# Antibody replacements at the surface of a CdiI immunity protein

The target was a CdiI immunity protein domain-containing protein from Acidobacteriota, possibly a single domain of it. Its binding site combined a loop with neighbouring helices bearing charged and aromatic side chains.

Target sequence: MLKRRAAVKKRYGRFFDQVSEILFRNDPIGINFEDNTDEYEPEVETILPRLSECNSHEDVLLVVHEEFRKWFNGDAGPRTNYTRISQEIWDAWQRSELKSKTWQ

Starting antibody Fv: VH: QVQLVQSGAEVVKPGASVKVSCKASGYTSTRAFYHWVRQAPGQGLEWIGSISVGKGNTNYAQKFQGRATLTVDTSISTAYMELSRLRSDDTAVYYCTRWDYLPEPDMQVWGKGTTVTVSS VL: DIVMTQTPLSLSVTPGQPASISCKSSQSLLYSDGETYLSWYLQKPGQSPQSLIYKLSNRFSGVPDRFSGSGSGTDFTLKISRVEAEDVGVYYCGQDYDTPKTFGSGTKVEIK

Predicted starting complex, target first:
């Protein structure tokens, strides 16, 4: 777990922290307690590798909700709770160096 | 050692309310939900609802919507279930259980239950 | 609500022998994420429930590896490879696919 997270952090750099901040700020599960800003890093770890397959906000929404259900089962709630989060992640992904490939 | 300690047995009259507490101790993570489940005498398990440990995001079974109220007090690590407009068929053992979403495997611990008897 | 049906209603097992309990759901518990949201619980005589299995085949922390879960989208099995005296009680399946969470009626396991 920690070894995989370190590898994902290394591969995605500052983008990892951007997505972590988006999830923490929006707190879709309601588990934030004071200033524990790293609370959603497990979800970031599993979401980021799937973003290269996304071609739309709707794809990101599906990915984000699926990863949250994998972590939280039914406590993840309905997909509609993740619309804003997914839009913010999609916007950040489109602006990232990681999306900008030499050719596509 | 993690544990959940529930409040003591209650005997109440029809039409009244009851509030059951569930105090958590020994936990180091807040990636968790409390769930409330009841068991009527000689019967199986019935889910009432769930609440997140941090900000108290709630989910309710439709049957209990409007009668059950789940809350948390994070300062004392305690969850509460209040059930109003009690009837005789609300007589049951009420369990709190806490599901912790850890880096594998998950952990789920159950309280010992609180017997609520609705008696005329 | 998703209906969970368990068989058998009761089971009498010689210590050290395997046991198998079946559960069936009224609809598929397989979600688009590839996970199957089926859980197993044990309630020993006079005790609160304890959790055994989540998401079809994952053991909760502290659960012995003699307990294993398997199945399809609607048909599920809990296996106990070698039943011990401490395994006596009522076993419940439950689903966390949709709200409300629902449970089977239970399978009583006894030692003979």

Numbering runs sequentially along each chain; antibody residues are marked heavy or light, and all others belong to the target. At the start, the heavy chain met the Asp27 to Phe33 loop, the acidic Glu39 and Glu43, and Trp71, Phe72 and Asp75. The light chain lay around Glu66, Arg69 and Lys70.

All structures and the effects of all replacements came from computational prediction, not measurement.

## Candidate 1

Heavy Ser52Tyr produced a large predicted loss of affinity. This CDR-H2 serine had hydrogen-bonded to the Gly30 backbone. Tyrosine reached Ile31, Phe33 and Glu39 instead, while heavy Thr30 lost its hydrogen bonds to Ile31 and Glu39. The ring probably crowded a spot suited to a small residue.

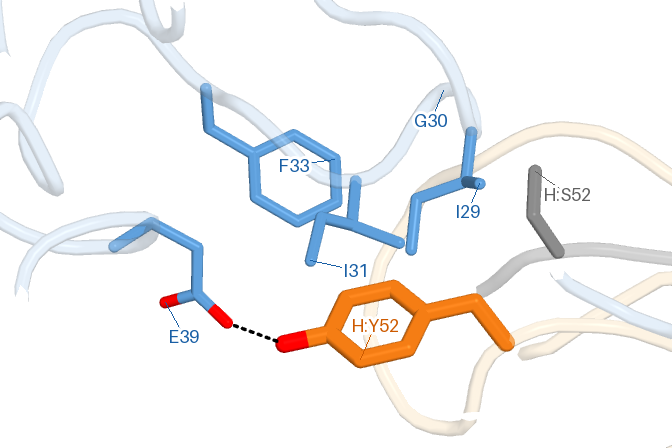
Heavy Ser52Tyr, with the old side chain gray, the new one orange, and target Gly30, Ile31, Phe33 and Glu39 blue. Dashes in these pictures mark polar contacts in a single prediction; the description keeps to bonds found in a majority of the models.

## Candidate 2

With heavy His35Arg and Leu102Phe plus light Ser32Asp and Tyr97Pro, predicted affinity decreased. Heavy Arg35 formed a salt bridge to Asp75, but heavy Ser50 lost its hydrogen bond there. Light Asp32 paired with Arg79 while placing negative charge beside Glu66, the serine's former partner. That repulsion may have helped outweigh the new salt bridges.

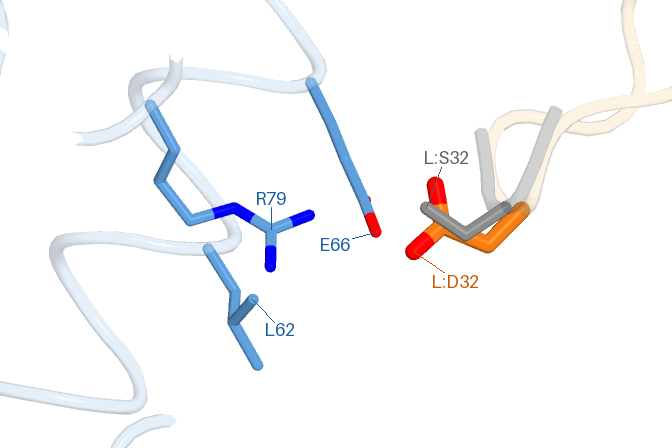
Light Ser32Asp with target Leu62, Glu66 and Arg79.

## Candidate 3

Heavy Gly54Phe and Leu102Ile, combined with light Tyr37Trp and Asp96Asn, gave a large predicted loss. Heavy Phe54 lay against Ile31 and Phe33 but lacked the glycine's backbone hydrogen bond to Gly30. The light replacements gave up bonds to the Arg69 and Gly74 backbones. Added bulk seemed a poor substitute for these polar contacts.

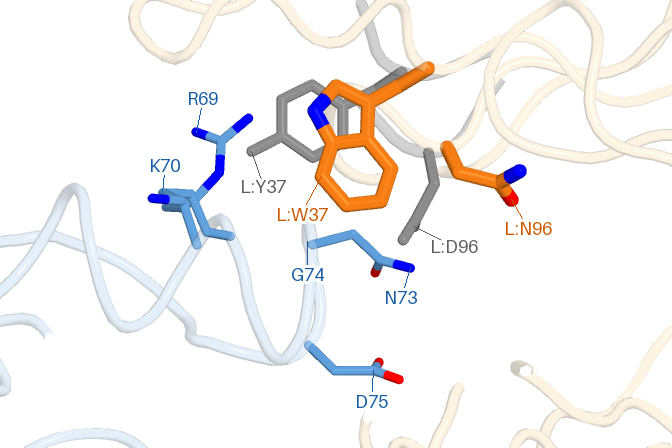
Light Tyr37Trp and Asp96Asn with target Arg69, Lys70, Asn73 and Gly74.

## Candidate 4

Heavy Lys55Gln with light Tyr37Asp, Lys55Asp and Tyr97Trp left predicted affinity about unchanged, and the parent sequence was retained. Heavy Gln55 lost the salt bridge to Asp27 but bonded to the Asn32 backbone. Light Asp37 paired with Arg69, and light position 55 switched its hydrogen bond from Lys70 to Asn73. These exchanges may have cancelled out.

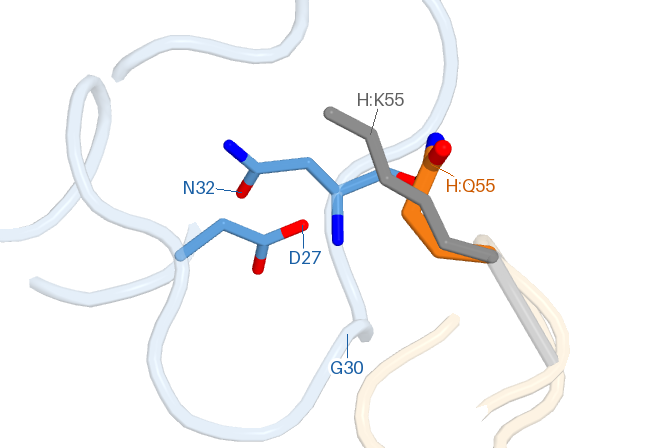
Heavy Lys55Gln with target Asp27, Gly30 and Asn32.

## Candidate 5

Heavy Gly54Asp and Tyr101Arg joined light Tyr31Arg and Ser32Tyr, and predicted affinity decreased sharply. In CDR-H3, heavy Arg101 still touched Phe72 but lost the tyrosine's hydrogen bonds to Phe72 and Asp75. Heavy Asp54 sat near Asp27 and light Arg31 near Arg69, so like charges plausibly penalized both chains.

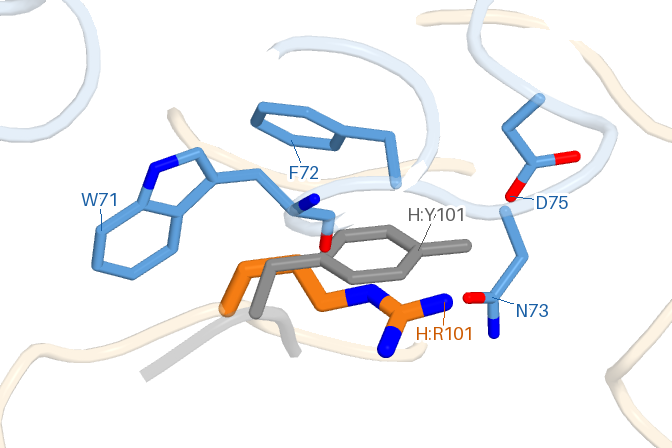
Heavy Tyr101Arg with target Trp71, Phe72 and Asp75.

## Candidate 6

For heavy Arg31Leu with light Tyr31Leu, Asp33Trp and Tyr37His, the result was a predicted loss. In CDR-H1, heavy Leu31 made nonpolar contact with Ile31, Trp71 and Phe72, but could not reproduce the arginine's bonds to Glu43 and the Glu39 backbone. Light positions 31 and 37 also lost hydrogen bonds, leaving the cause unresolved.

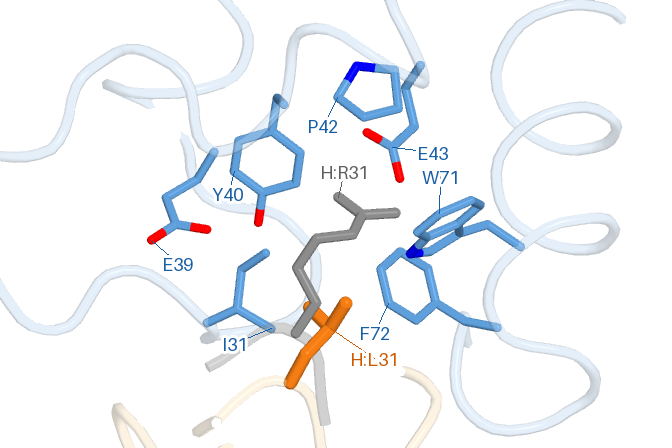
Heavy Arg31Leu with target Ile31, Glu39, Glu43, Trp71 and Phe72.

## Candidate 7

On its own, heavy Arg31Ser caused a large predicted loss. Arginine had stretched across Ile31, Glu39, Pro42 and Phe72 and formed a salt bridge with Glu43, whereas serine only grazed the surface. Both length and positive charge appeared to matter at this acidic helix.

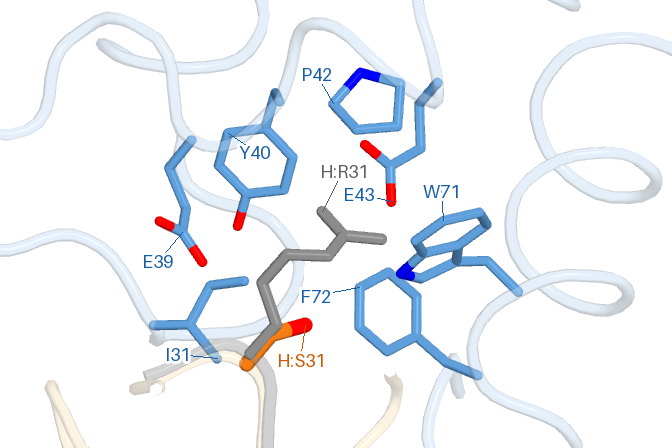
Heavy Arg31Ser with target Glu39, Pro42, Glu43 and Phe72.

## Candidate 8

Light Tyr31Leu alone brought a predicted gain and entered the parent sequence. This CDR-L1 leucine stayed against Arg69 without the tyrosine's hydrogen bonds to His65 and Arg79, and heavy Tyr101 gained contact with Asn73. The lost bonds were apparently dispensable, although the contacts did not clearly explain the improvement.

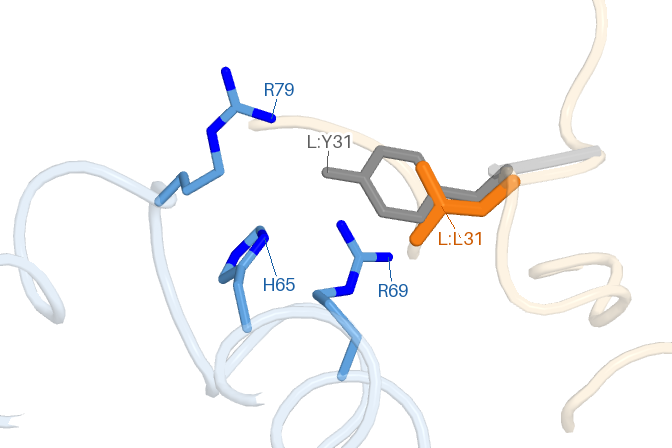
Light Tyr31Leu with target His65, Arg69 and Arg79.

## Candidate 9

After heavy Ala32Asp, Gly54Arg and Tyr101Arg were combined with light Asp33Glu, predicted affinity decreased steeply. Heavy Arg54 lost the backbone bond to Gly30, and heavy Arg101 rested on Trp71 and Phe72 without the tyrosine's hydrogen bonds. Light Glu33 no longer held Glu66 or Lys70. The damage was probably spread across several loops.

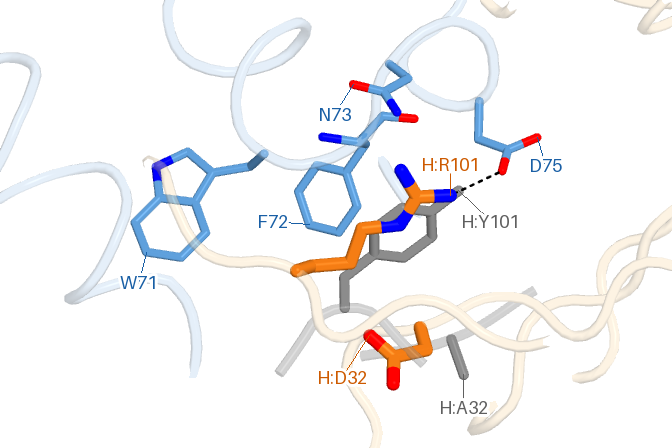
Heavy Tyr101Arg and Ala32Asp with target Trp71, Phe72 and Asp75.

## Candidate 10

The single replacement heavy Tyr101Phe led to a predicted loss. The ring remained against Phe72 and Asn73, but its hydrogen bonds to Asp75 and the Phe72 backbone disappeared. Since only a hydroxyl had been removed, those bonds seemed useful in this parent sequence.

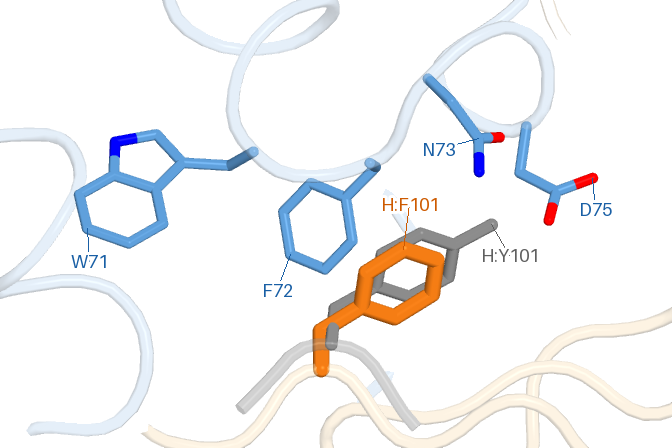
Heavy Tyr101Phe with target Phe72, Asn73 and Asp75.

## Candidate 11

Heavy Arg31Gln, Ser52Asp and Gly54Phe with light Asp96Glu yielded a large predicted loss. The antibody could not be placed reliably, so its new contacts were unknown. The original residues had engaged Glu43 and the backbones of Gly30 and Gly74, and disturbing these together may have left too little to orient it.

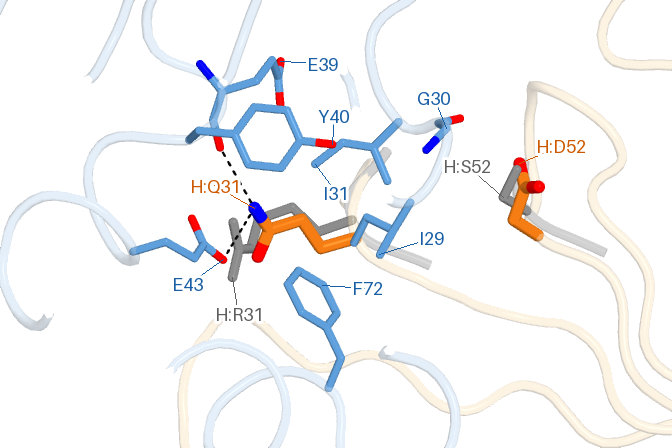
Heavy Arg31Gln and Ser52Asp with target Ile29, Gly30, Glu39 and Glu43.

## Candidate 12

With heavy Thr30Arg, Gly54Pro and Pro103Ala plus light Asp33Gly, predicted affinity decreased. Heavy Arg30 turned a hydrogen bond with Glu39 into a salt bridge, and heavy Ala103 settled against Trp71. However, heavy Pro54, which has no backbone amide hydrogen, lost the bond to Gly30, and light Ser32 lost its bond to Glu66. Those costs may have dominated.

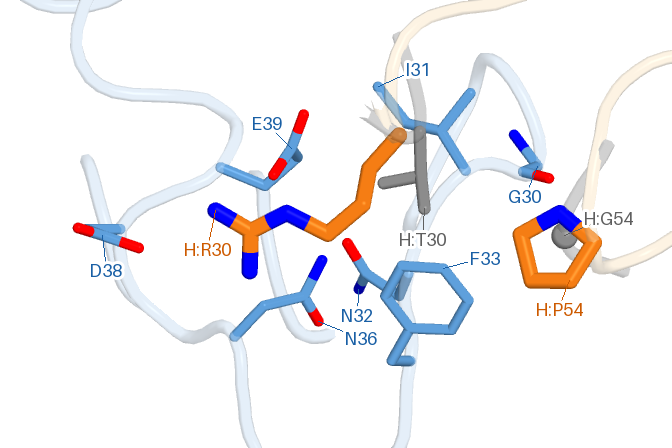
Heavy Thr30Arg and Gly54Pro with target Gly30, Phe33, Asn36 and Glu39.

## Candidate 13

Heavy Phe33Thr, Tyr101Phe and Asp106Trp came with light Glu35Tyr. Predicted affinity increased, and all four were carried forward. Heavy Thr33 hydrogen-bonded to Asp75, which the phenylalanine had only leaned on. Heavy Trp106 reached Trp71 and Asn73, where aspartate had made no lasting contact, while light Tyr35 had no steady partner. The new bond and aromatic packing may have offset the missing hydroxyl at heavy position 101, though neither was tested separately.

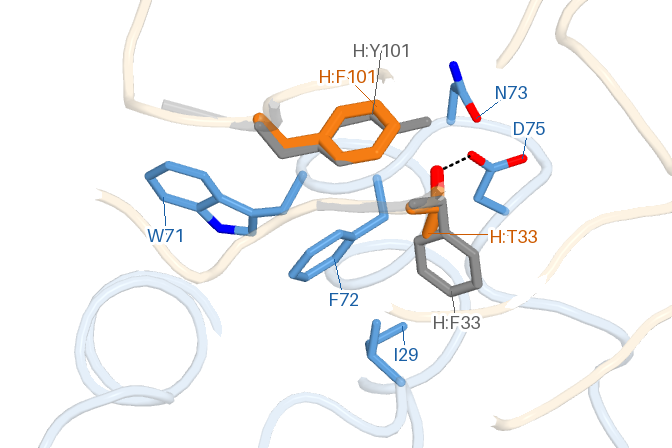
Heavy Tyr101Phe and Phe33Thr with target Ile29, Trp71, Phe72 and Asp75.

## Candidate 14

Heavy Ala32Ser, Gly54Phe and Phe101Arg with light Leu31Ile resulted in a large predicted loss. Heavy Arg101 formed a salt bridge to Asp75 but surrendered packing against Trp71 and Asn73. Heavy Phe54 again lacked the Gly30 bond, and light Ile31 lost contact with Lys70. Matching a charge apparently could not make up for these changes.

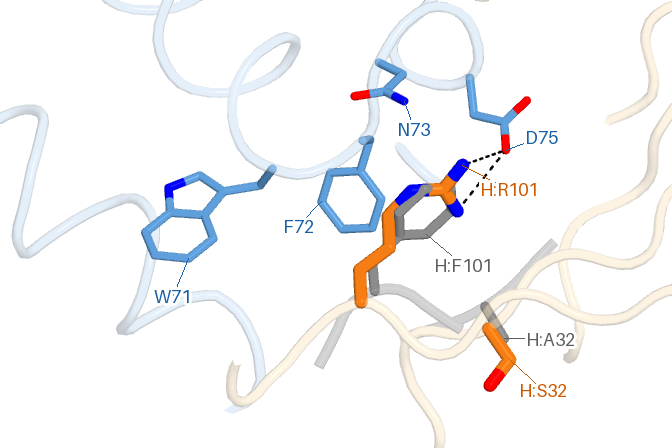
Heavy Phe101Arg and Ala32Ser with target Trp71, Phe72, Asn73 and Asp75.

## Candidate 15

Heavy Ser29Phe, Ser52Gly and Thr58Ala with light Thr99Ser gave a predicted gain, and this candidate became the parent sequence. Heavy Gly52 gave up hydrogen bonds to the Ile29 and Gly30 backbones, and the other new residues made no stable target contact. Nearby, heavy Lys55 left Gly30 for a salt bridge with Glu34. Glycine may have let CDR-H2 settle differently, but no single replacement could be credited.

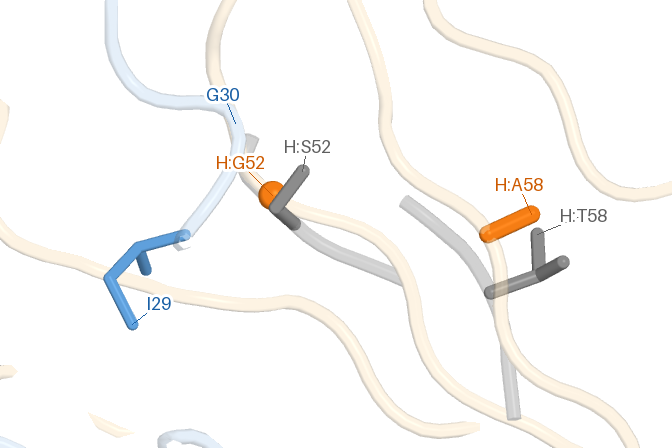
Heavy Ser52Gly and Thr58Ala with target Ile29 and Gly30.

## Candidate 16

Light Tyr35Phe made little difference to predicted affinity and was not kept. The tyrosine now lay against Lys70 in the parent sequence, and phenylalanine did the same, suggesting that the hydroxyl contributed little.

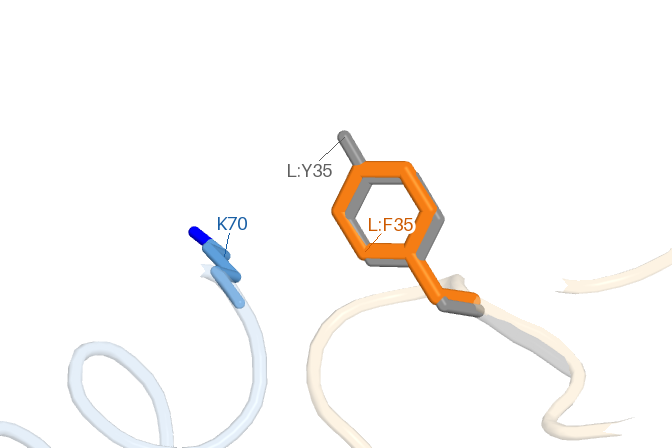
Light Tyr35Phe with target Lys70.

## Candidate 17

With light Leu31Phe, predicted affinity held roughly steady, so leucine stayed. Phenylalanine kept the Arg69 contact and added His65, while light Asp96 lost its backbone bond to Arg69. The position seemed to accept either nonpolar side chain.

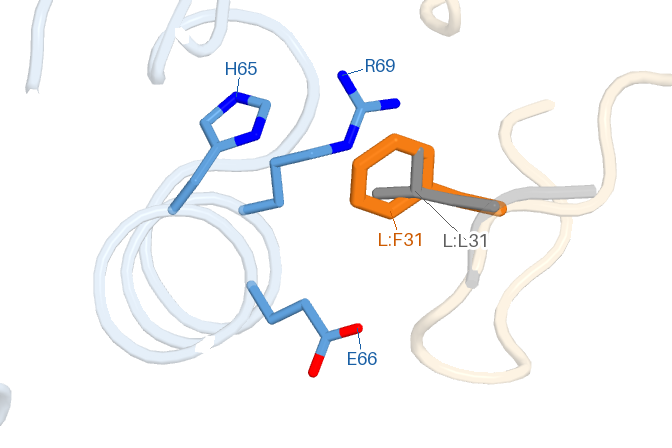
Light Leu31Phe with target His65, Glu66 and Arg69.

## Candidate 18

When heavy Gly56Leu and Phe101Val were paired with light Ser32Ala and Tyr97Thr, predicted affinity decreased greatly. Heavy Val101 touched Trp71 and Phe72 but no longer Asp75. The light replacements lost hydrogen bonds to Glu66 and Arg69, and heavy Lys55 returned to Gly30 at the expense of its Glu34 salt bridge. Any of these could have contributed.

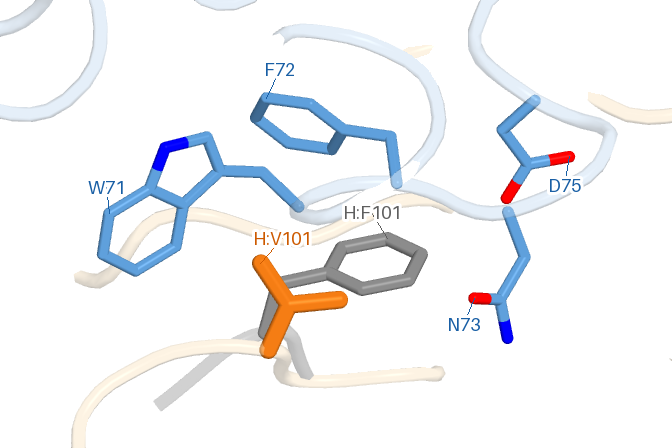
Heavy Phe101Val with target Trp71, Phe72 and Asp75.

## The final design and what the predictions favored

Candidate 15 was the best overall, a large predicted gain over the start. It carried heavy Ser29Phe, Phe33Thr, Ser52Gly, Thr58Ala, Tyr101Phe and Asp106Trp, with light Tyr31Leu, Glu35Tyr and Thr99Ser.

Final sequence: VH: QVQLVQSGAEVVKPGASVKVSCKASGYTFTRATYHWVRQAPGQGLEWIGSIGVGKGNANYAQKFQGRATLTVDTSISTAYMELSRLRSDDTAVYYCTRWDFLPEPWMQVWGKGTTVTVSS VL: DIVMTQTPLSLSVTPGQPASISCKSSQSLLLSDGYTYLSWYLQKPGQSPQSLIYKLSNRFSGVPDRFSGSGSGTDFTLKISRVEAEDVGVYYCGQDYDSPKTFGSGTKVEIK

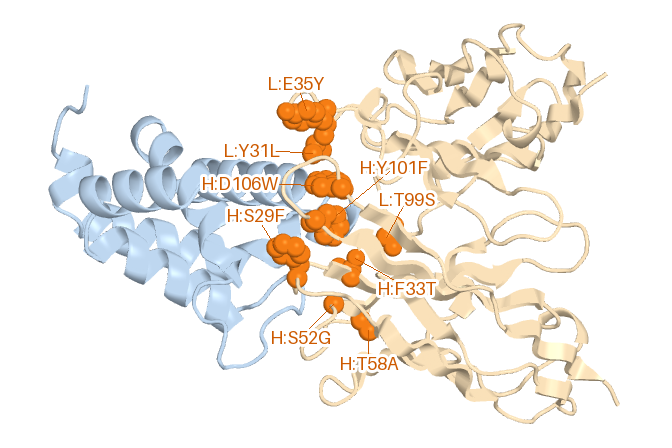
The final complex, with the target pale blue, the antibody pale orange and side chains that differ from the start as orange spheres.

The predictions favored a long, positive arginine at heavy position 31, facing Glu39 and Glu43. Beside the target's Gly30 loop they favored small residues: serine or glycine at heavy 52, and glycine at heavy 54. Every candidate that replaced heavy Gly54 showed a predicted loss, though each carried other replacements too.

From Trp71 to Asp75, the preferred arrangement combined aromatic packing from heavy Trp99, Phe101 and Trp106 with hydrogen bonds to Asp75 from heavy Thr33 and His35. Phenylalanine at heavy 101 was favored only in combination; in the isolated comparison, tyrosine did better. On the light chain, the predictions favored leucine or phenylalanine at position 31 against Arg69, with light Ser32 bonding to Glu66 and light Tyr37 and Asp96 engaging Arg69 and Asn73.

They argued against shortening heavy Arg31 or adding bulk at heavy 52. Less directly, they also disfavored arginine or valine at heavy 101 and like charges beside Asp27, Glu66 or Arg69.